# Shaping a minibinder against bacterial acylphosphatase

The target is a bacterial acylphosphatase: MQPRCLLLRISGRVQGVGFRYHTRSEAIRLGVTGWVRNLPDGRVEACICGSDGILEHMQQWLRHGPAMARVDDIEYLPATPTSTWTNFTILE

The starting binder is a 68-residue minibinder: MRFEDLSEEEQRQVIRFFAELERIPFGRRLFNRPPTEEDERELARRFPSPRHELARRYFLEQMRELYQ

The site on the target includes a loop at G16, V17 and G18, followed by a helix carrying F19, R20, Y21, H22, R24 and S25. Another loop contributes A67 and M68, and strands supply R13 and I90.

All structures here are modeled, so read every effect on binding as a prediction rather than a measurement. The starting binder has no reliable placement on the target. Each mutant makes one change to the binder and is compared with the best design so far.

## Around the target's M68 and H22

Does F3→Y compromise binding?

No, predicted binding is about the same. In the mutant, this tyrosine in the binder's opening loop rests against the target's A67 and M68. The starting design offers no dependable contacts for comparison, and the added hydroxyl brings no evident benefit, so F3 stays.

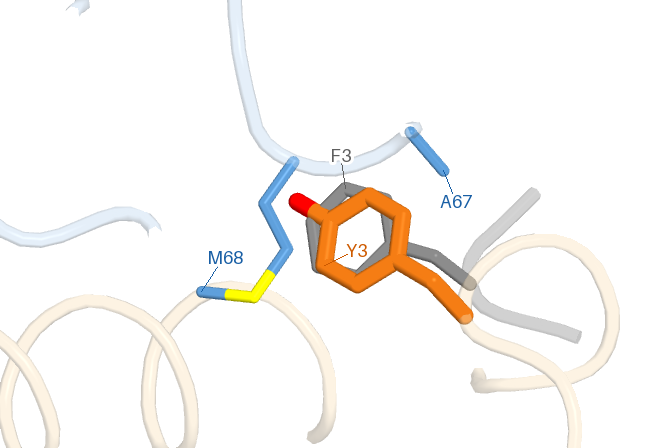
F3→Y is shown with the old side chain in gray, the new one in orange, and the target's A67 and M68 in blue. Here and below, any dashes link polar atoms that lie close in one sampled model; the discussion ignores those that don't recur across predictions.

What's the binding verdict on Q62→E?

Favorable: binding is predicted to be stronger. The binder now has a credible placement, in which E62, on its fourth helix, lies against the target's H22 and hydrogen-bonds to it. Glutamate has much the same reach as glutamine, but its negative charge may make it a better partner for histidine. The change is carried forward.

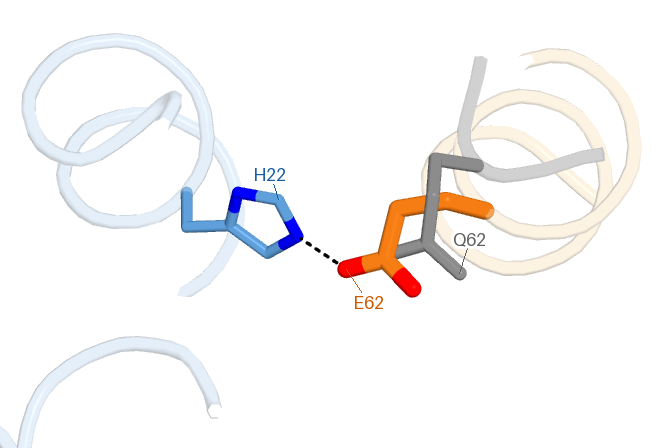
Q62→E is shown beside the target's H22.

Does Y58→L enhance binding?

No, it sharply reduces predicted binding. Y58, in the binder's fourth helix, only grazes the target's M68, yet with leucine the binder cannot be placed reliably. So faint a contact hardly explains the loss; the ring may instead support the binder's own fold. Y58 stays.

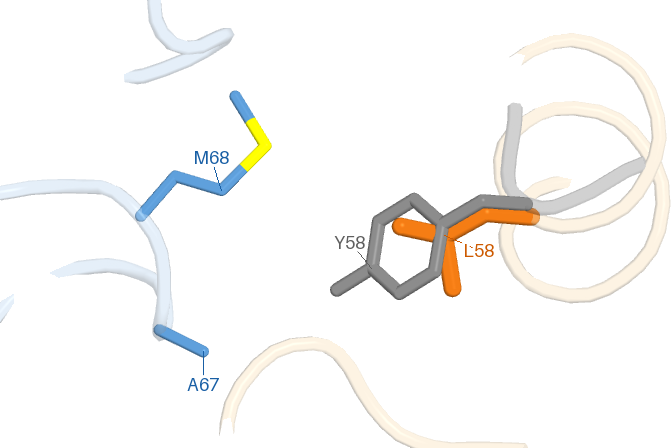
Y58→L is overlaid on the earlier design's pose, near the target's A67 and M68.

## Along the target's Y21 helix and the loop before it

Is L66→F a gain, a loss or neutral for binding?

A predicted loss. L66, near the end of the binder's fourth helix, nestles against the target's Y21, H22 and S25, whereas the mutant has no dependable docking position. Both side chains are hydrophobic, which suggests that the larger, flat ring is a poor fit. L66 is retained.

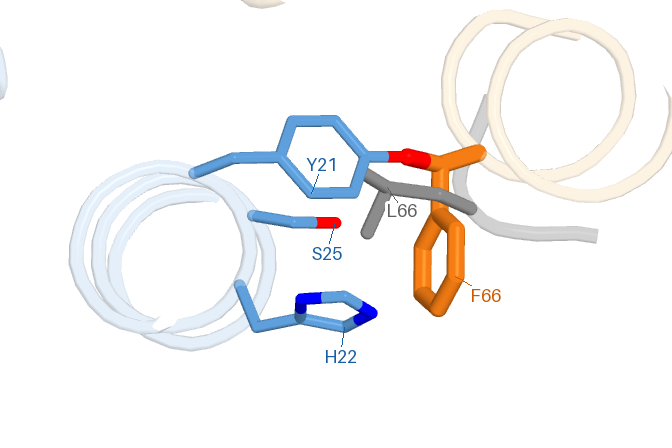
L66→F is shown with the target's Y21, H22 and S25.

Is binding compromised by F31→V?

Yes, it is predicted to weaken. F31, in the binder's second helix, leans on the target's Y21, and with valine the binder's placement becomes uncertain. Valine may be too short to reach the tyrosine well, and its branching next to the backbone is awkward in a helix. The change is dropped.

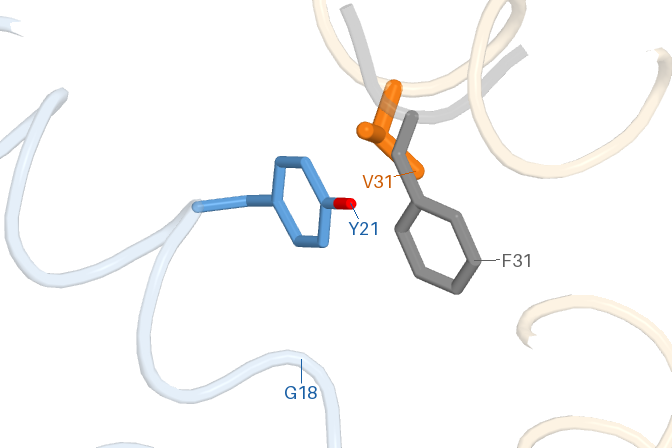
F31→V is overlaid on the earlier design's pose, by the target's G18 and Y21.

What's the verdict on E22→T?

Unfavorable: much weaker predicted binding. E22, in the binder's first helix, forms a salt bridge with the target's R20 and a hydrogen bond to the backbone of its G16. The mutant has no trustworthy placement, probably because short, uncharged threonine cannot reproduce that arrangement. E22 stays.

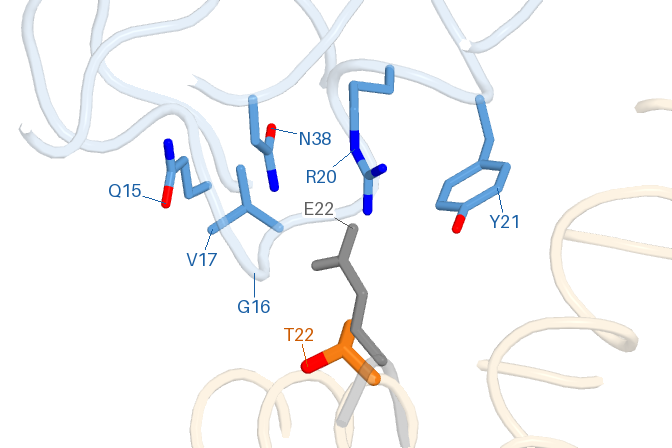
E22→T is overlaid on the earlier design's pose, among target residues including G16, V17 and R20.

Does the F31→H mutant bind the target better?

No, it is expected to bind less well. Histidine keeps a ring where the binder's F31 meets the target's Y21, but the complex is no longer modeled with confidence. A ring alone seems insufficient, perhaps because this one is smaller and more polar. Histidine is not adopted.

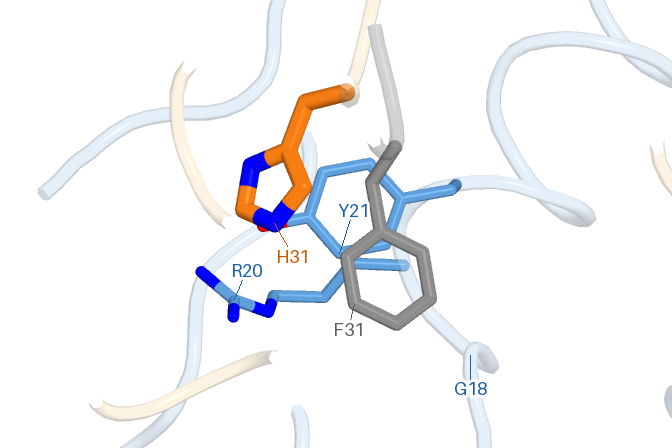
F31→H is overlaid on the earlier design's pose, with the target's G18, R20 and Y21.

Does N32→T count as a gain, a loss or neutral?

Neutral, by prediction. N32, in the binder's second helix, just brushes the target's Y21 and I90, and threonine makes no consistent contact. Giving up such marginal contact apparently costs little, and the best design so far is unchanged.

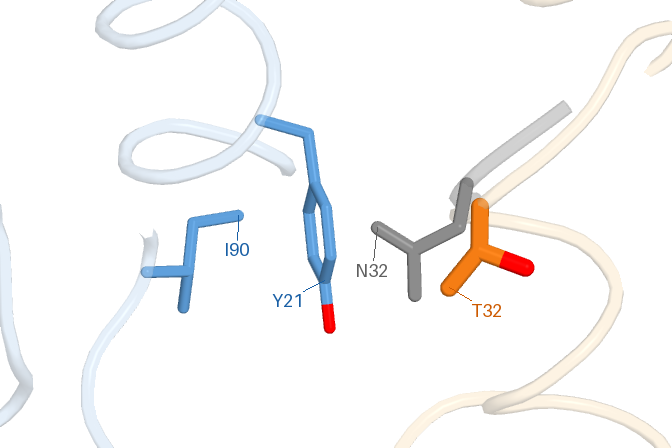
N32→T is shown near the target's Y21 and I90.

Does E22→D compromise binding?

Yes, modeled binding is weaker. Aspartate keeps the negative charge but is one methylene shorter, and the binder loses its well-defined placement. Glutamate's length is probably needed to reach both the target's R20 and its G16 backbone, so E22 remains.

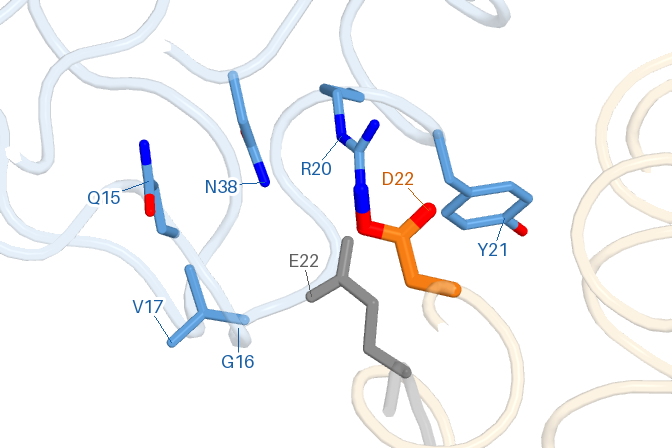
E22→D is shown among target residues including G16, V17 and R20.

How does binding fare with N32→L?

Favorably: it is predicted to strengthen. Where asparagine only skims the target's Y21 and I90, leucine sits against Y21, plausibly giving the ring a better nonpolar partner. The binder's L66 loses its own contact with that tyrosine, but the design improves overall, and L32 joins E62 in the best design so far.

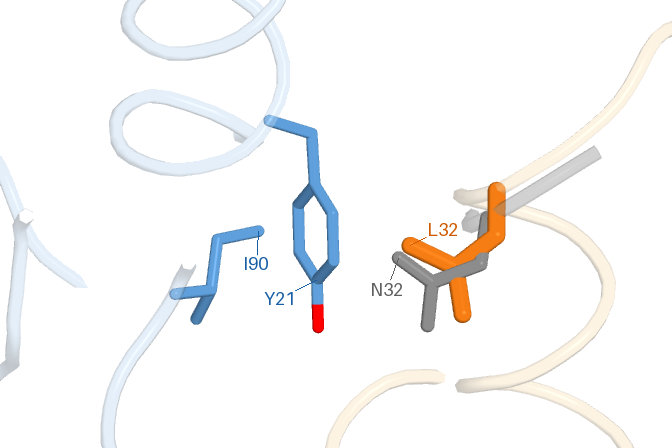
N32→L is shown with the target's Y21 and I90.

Does L66→R enhance binding?

No, computed binding falls steeply. The binder's L66 now lies against the target's H22 and S25, and arginine leaves no reliable model of the complex. Taken with the phenylalanine mutant, this suggests a spot suited to a moderately sized nonpolar side chain, where a long, charged one is especially unwelcome. L66 stays.

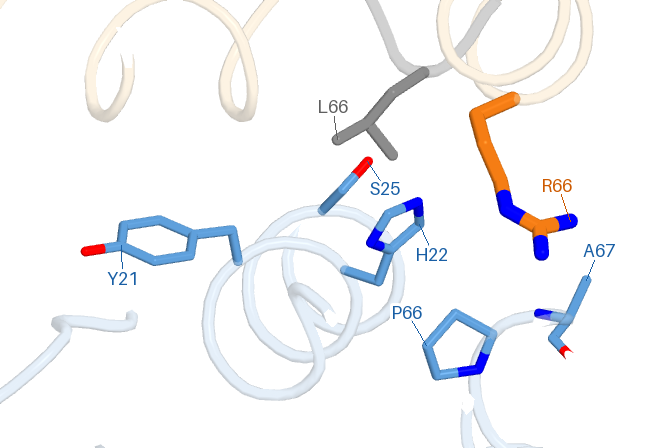
L66→R is shown with target residues including Y21, H22 and S25.

Is F31→Q a gain, a loss or neutral?

A loss in predicted binding. Glutamine still rests on the target's Y21, as phenylalanine does, and the binder's L66 regains contact with that ring. However, the binder's V14 and I15 come away from the target's M68. A polar side chain here may subtly alter how the whole binder sits, and the change is discarded.

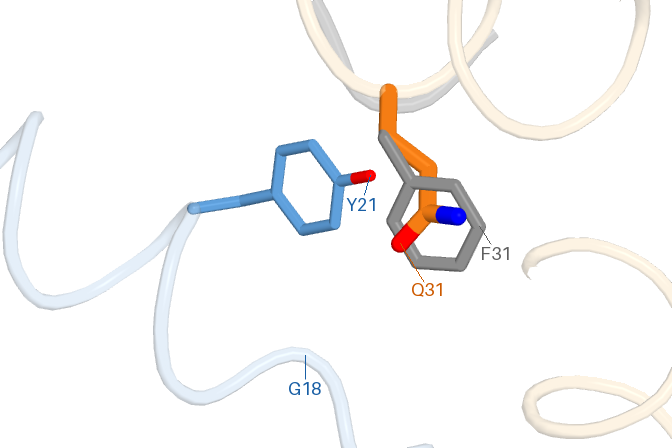
F31→Q is shown beside the target's G18 and Y21.

Does binding suffer with E22→Q?

Yes, and the predicted loss is large. Glutamine matches glutamate's length and can hydrogen-bond, but it cannot form the salt bridge to the target's R20, and the binder's position becomes uncertain. With the threonine and aspartate mutants, this implies that binder position 22 needs both charge and reach. E22 is kept.

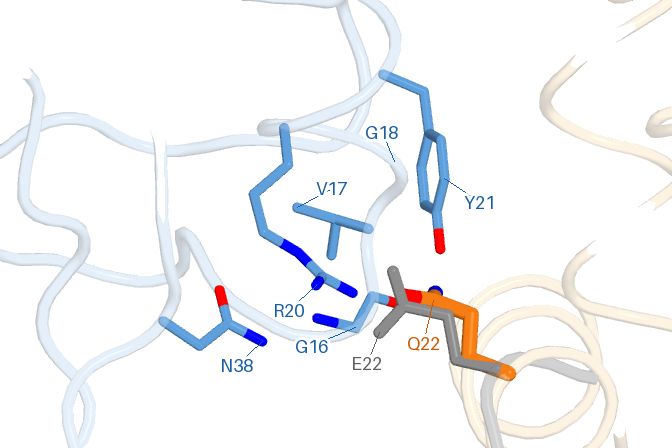
E22→Q is overlaid on the earlier design's pose, among target residues including G16, G18 and R20.

## The binder's fourth helix

What's the binding verdict on M63→S?

Unfavorable: binding is expected to be far weaker. The binder's M63 makes only glancing contact with the target's H22, yet the serine mutant has no convincing placement. The contacts do not account for this, though methionine may help hold the binder's helices together. M63 stays.

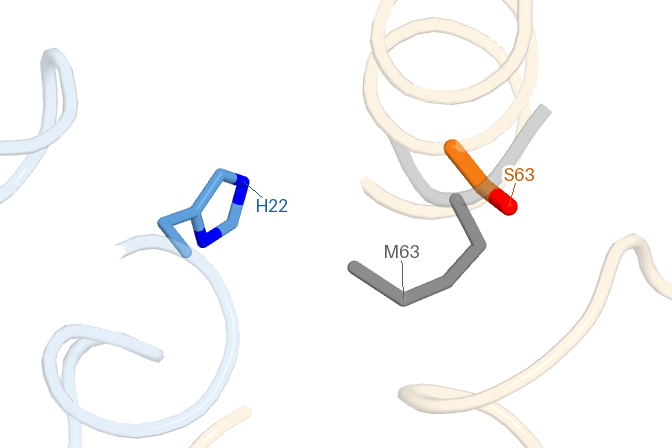
M63→S is shown next to the target's H22.

Does R51→E improve binding?

No, predicted binding is essentially unaltered. Neither side chain at this binder position keeps contact with the target, which probably explains why even a charge reversal is tolerated. The best design so far keeps R51.

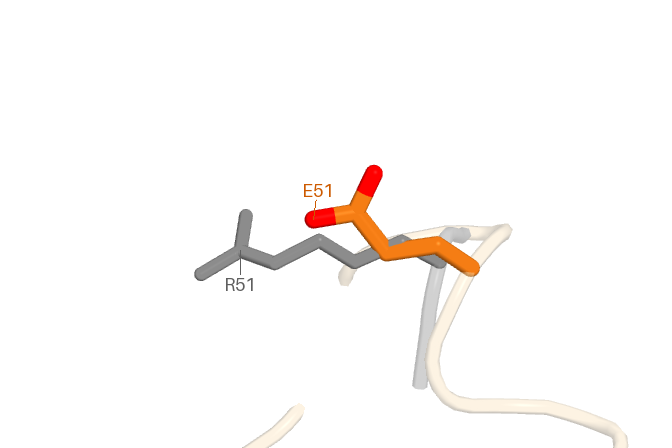
R51→E is shown with no target residue close enough to be drawn.

## From the target's Y21 to its G16 loop

Would you call F31→L a gain, a loss or neutral?

A large predicted gain. Leucine rests on the target's Y21, as phenylalanine does, and the new contacts appear in the binder's first helix. There, A19 forms a backbone-to-backbone hydrogen bond with the target's G16, and E22 adds hydrogen bonds to the backbone of the target's V17 and G18.

Leucine may let the binder settle closer to this loop, being less bulky than phenylalanine, longer than valine and less polar than histidine or glutamine. L31 is carried forward.

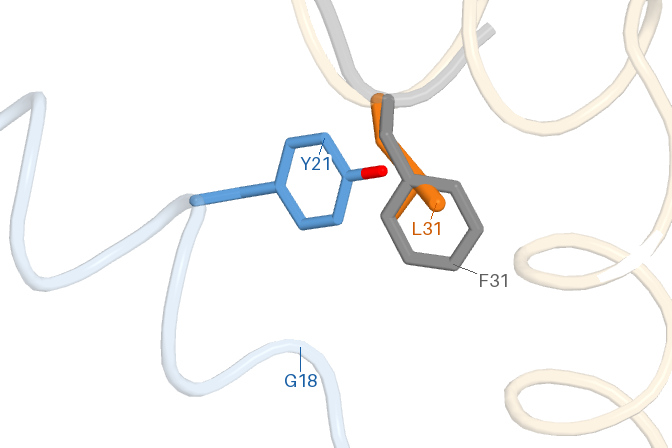
F31→L is shown beside the target's G18 and Y21.

Does F18→N compromise binding?

It doesn't; it strengthens predicted binding. F18, in the binder's first helix, lies against the target's V17 and M68. Asparagine keeps those contacts and adds a hydrogen bond to the target's G16 backbone, while the binder's A19 now also presses against that glycine. A small amide seems to suit the exposed loop backbone better than a bulky ring, and N18 is kept.

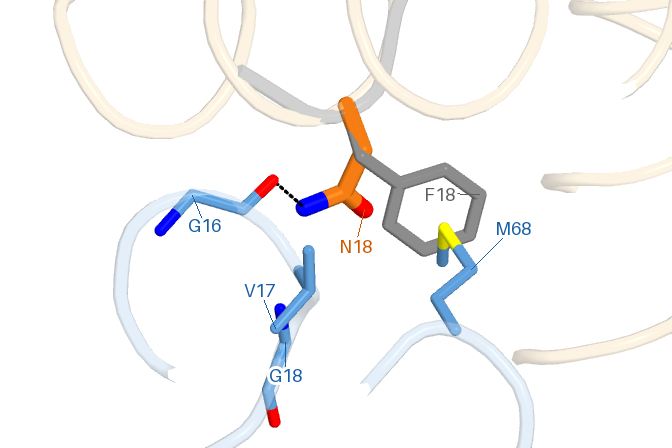
F18→N is shown with the target's G16, V17, G18 and M68.

## The whole interface

The best design overall combines Q62→E, N32→L, F31→L and F18→N. It is predicted to bind far better than the start, and its interface is modeled with confidence.

Its sequence is: MRFEDLSEEEQRQVIRFNAELERIPFGRRLLLRPPTEEDERELARRFPSPRHELARRYFLEEMRELYQ

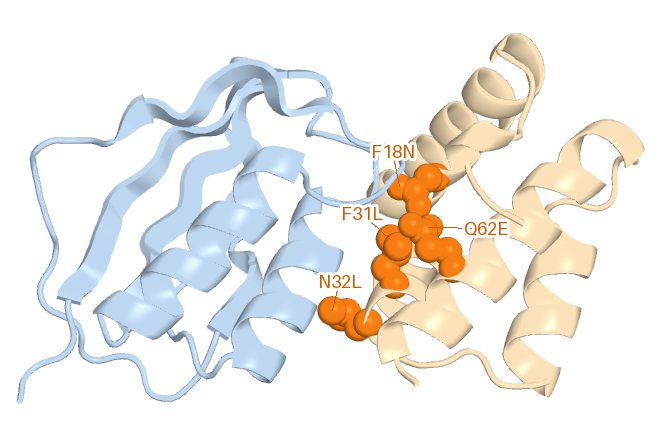
The final complex is shown with the target in pale blue, the binder in pale orange, and side chains that differ from the start as orange spheres.

What does this target want from a binder?

At the target's G16 to G18 loop, the predictions favor partners for the backbone. The binder's E22 hydrogen-bonds along that loop while pairing with the target's R20, and the binder's N18 side chain and A19 backbone both bond to the target's G16.

Along the target's helix, the predictions favor leucines at binder positions 31 and 32 against Y21, with the latter also reaching the target's R24. The target's H22 is best served by glutamate at binder position 62 and leucine at 66, which also meets the target's S25. The binder's F3, V14 and I15 supply nonpolar cover for the target's M68.

The predictions argue against shortening or neutralizing the binder's E22, placing valine or a polar residue at 31, or putting phenylalanine or arginine at 66. They also favor keeping the binder's Y58 and M63, which appear to matter far more than their light contact with the target suggests.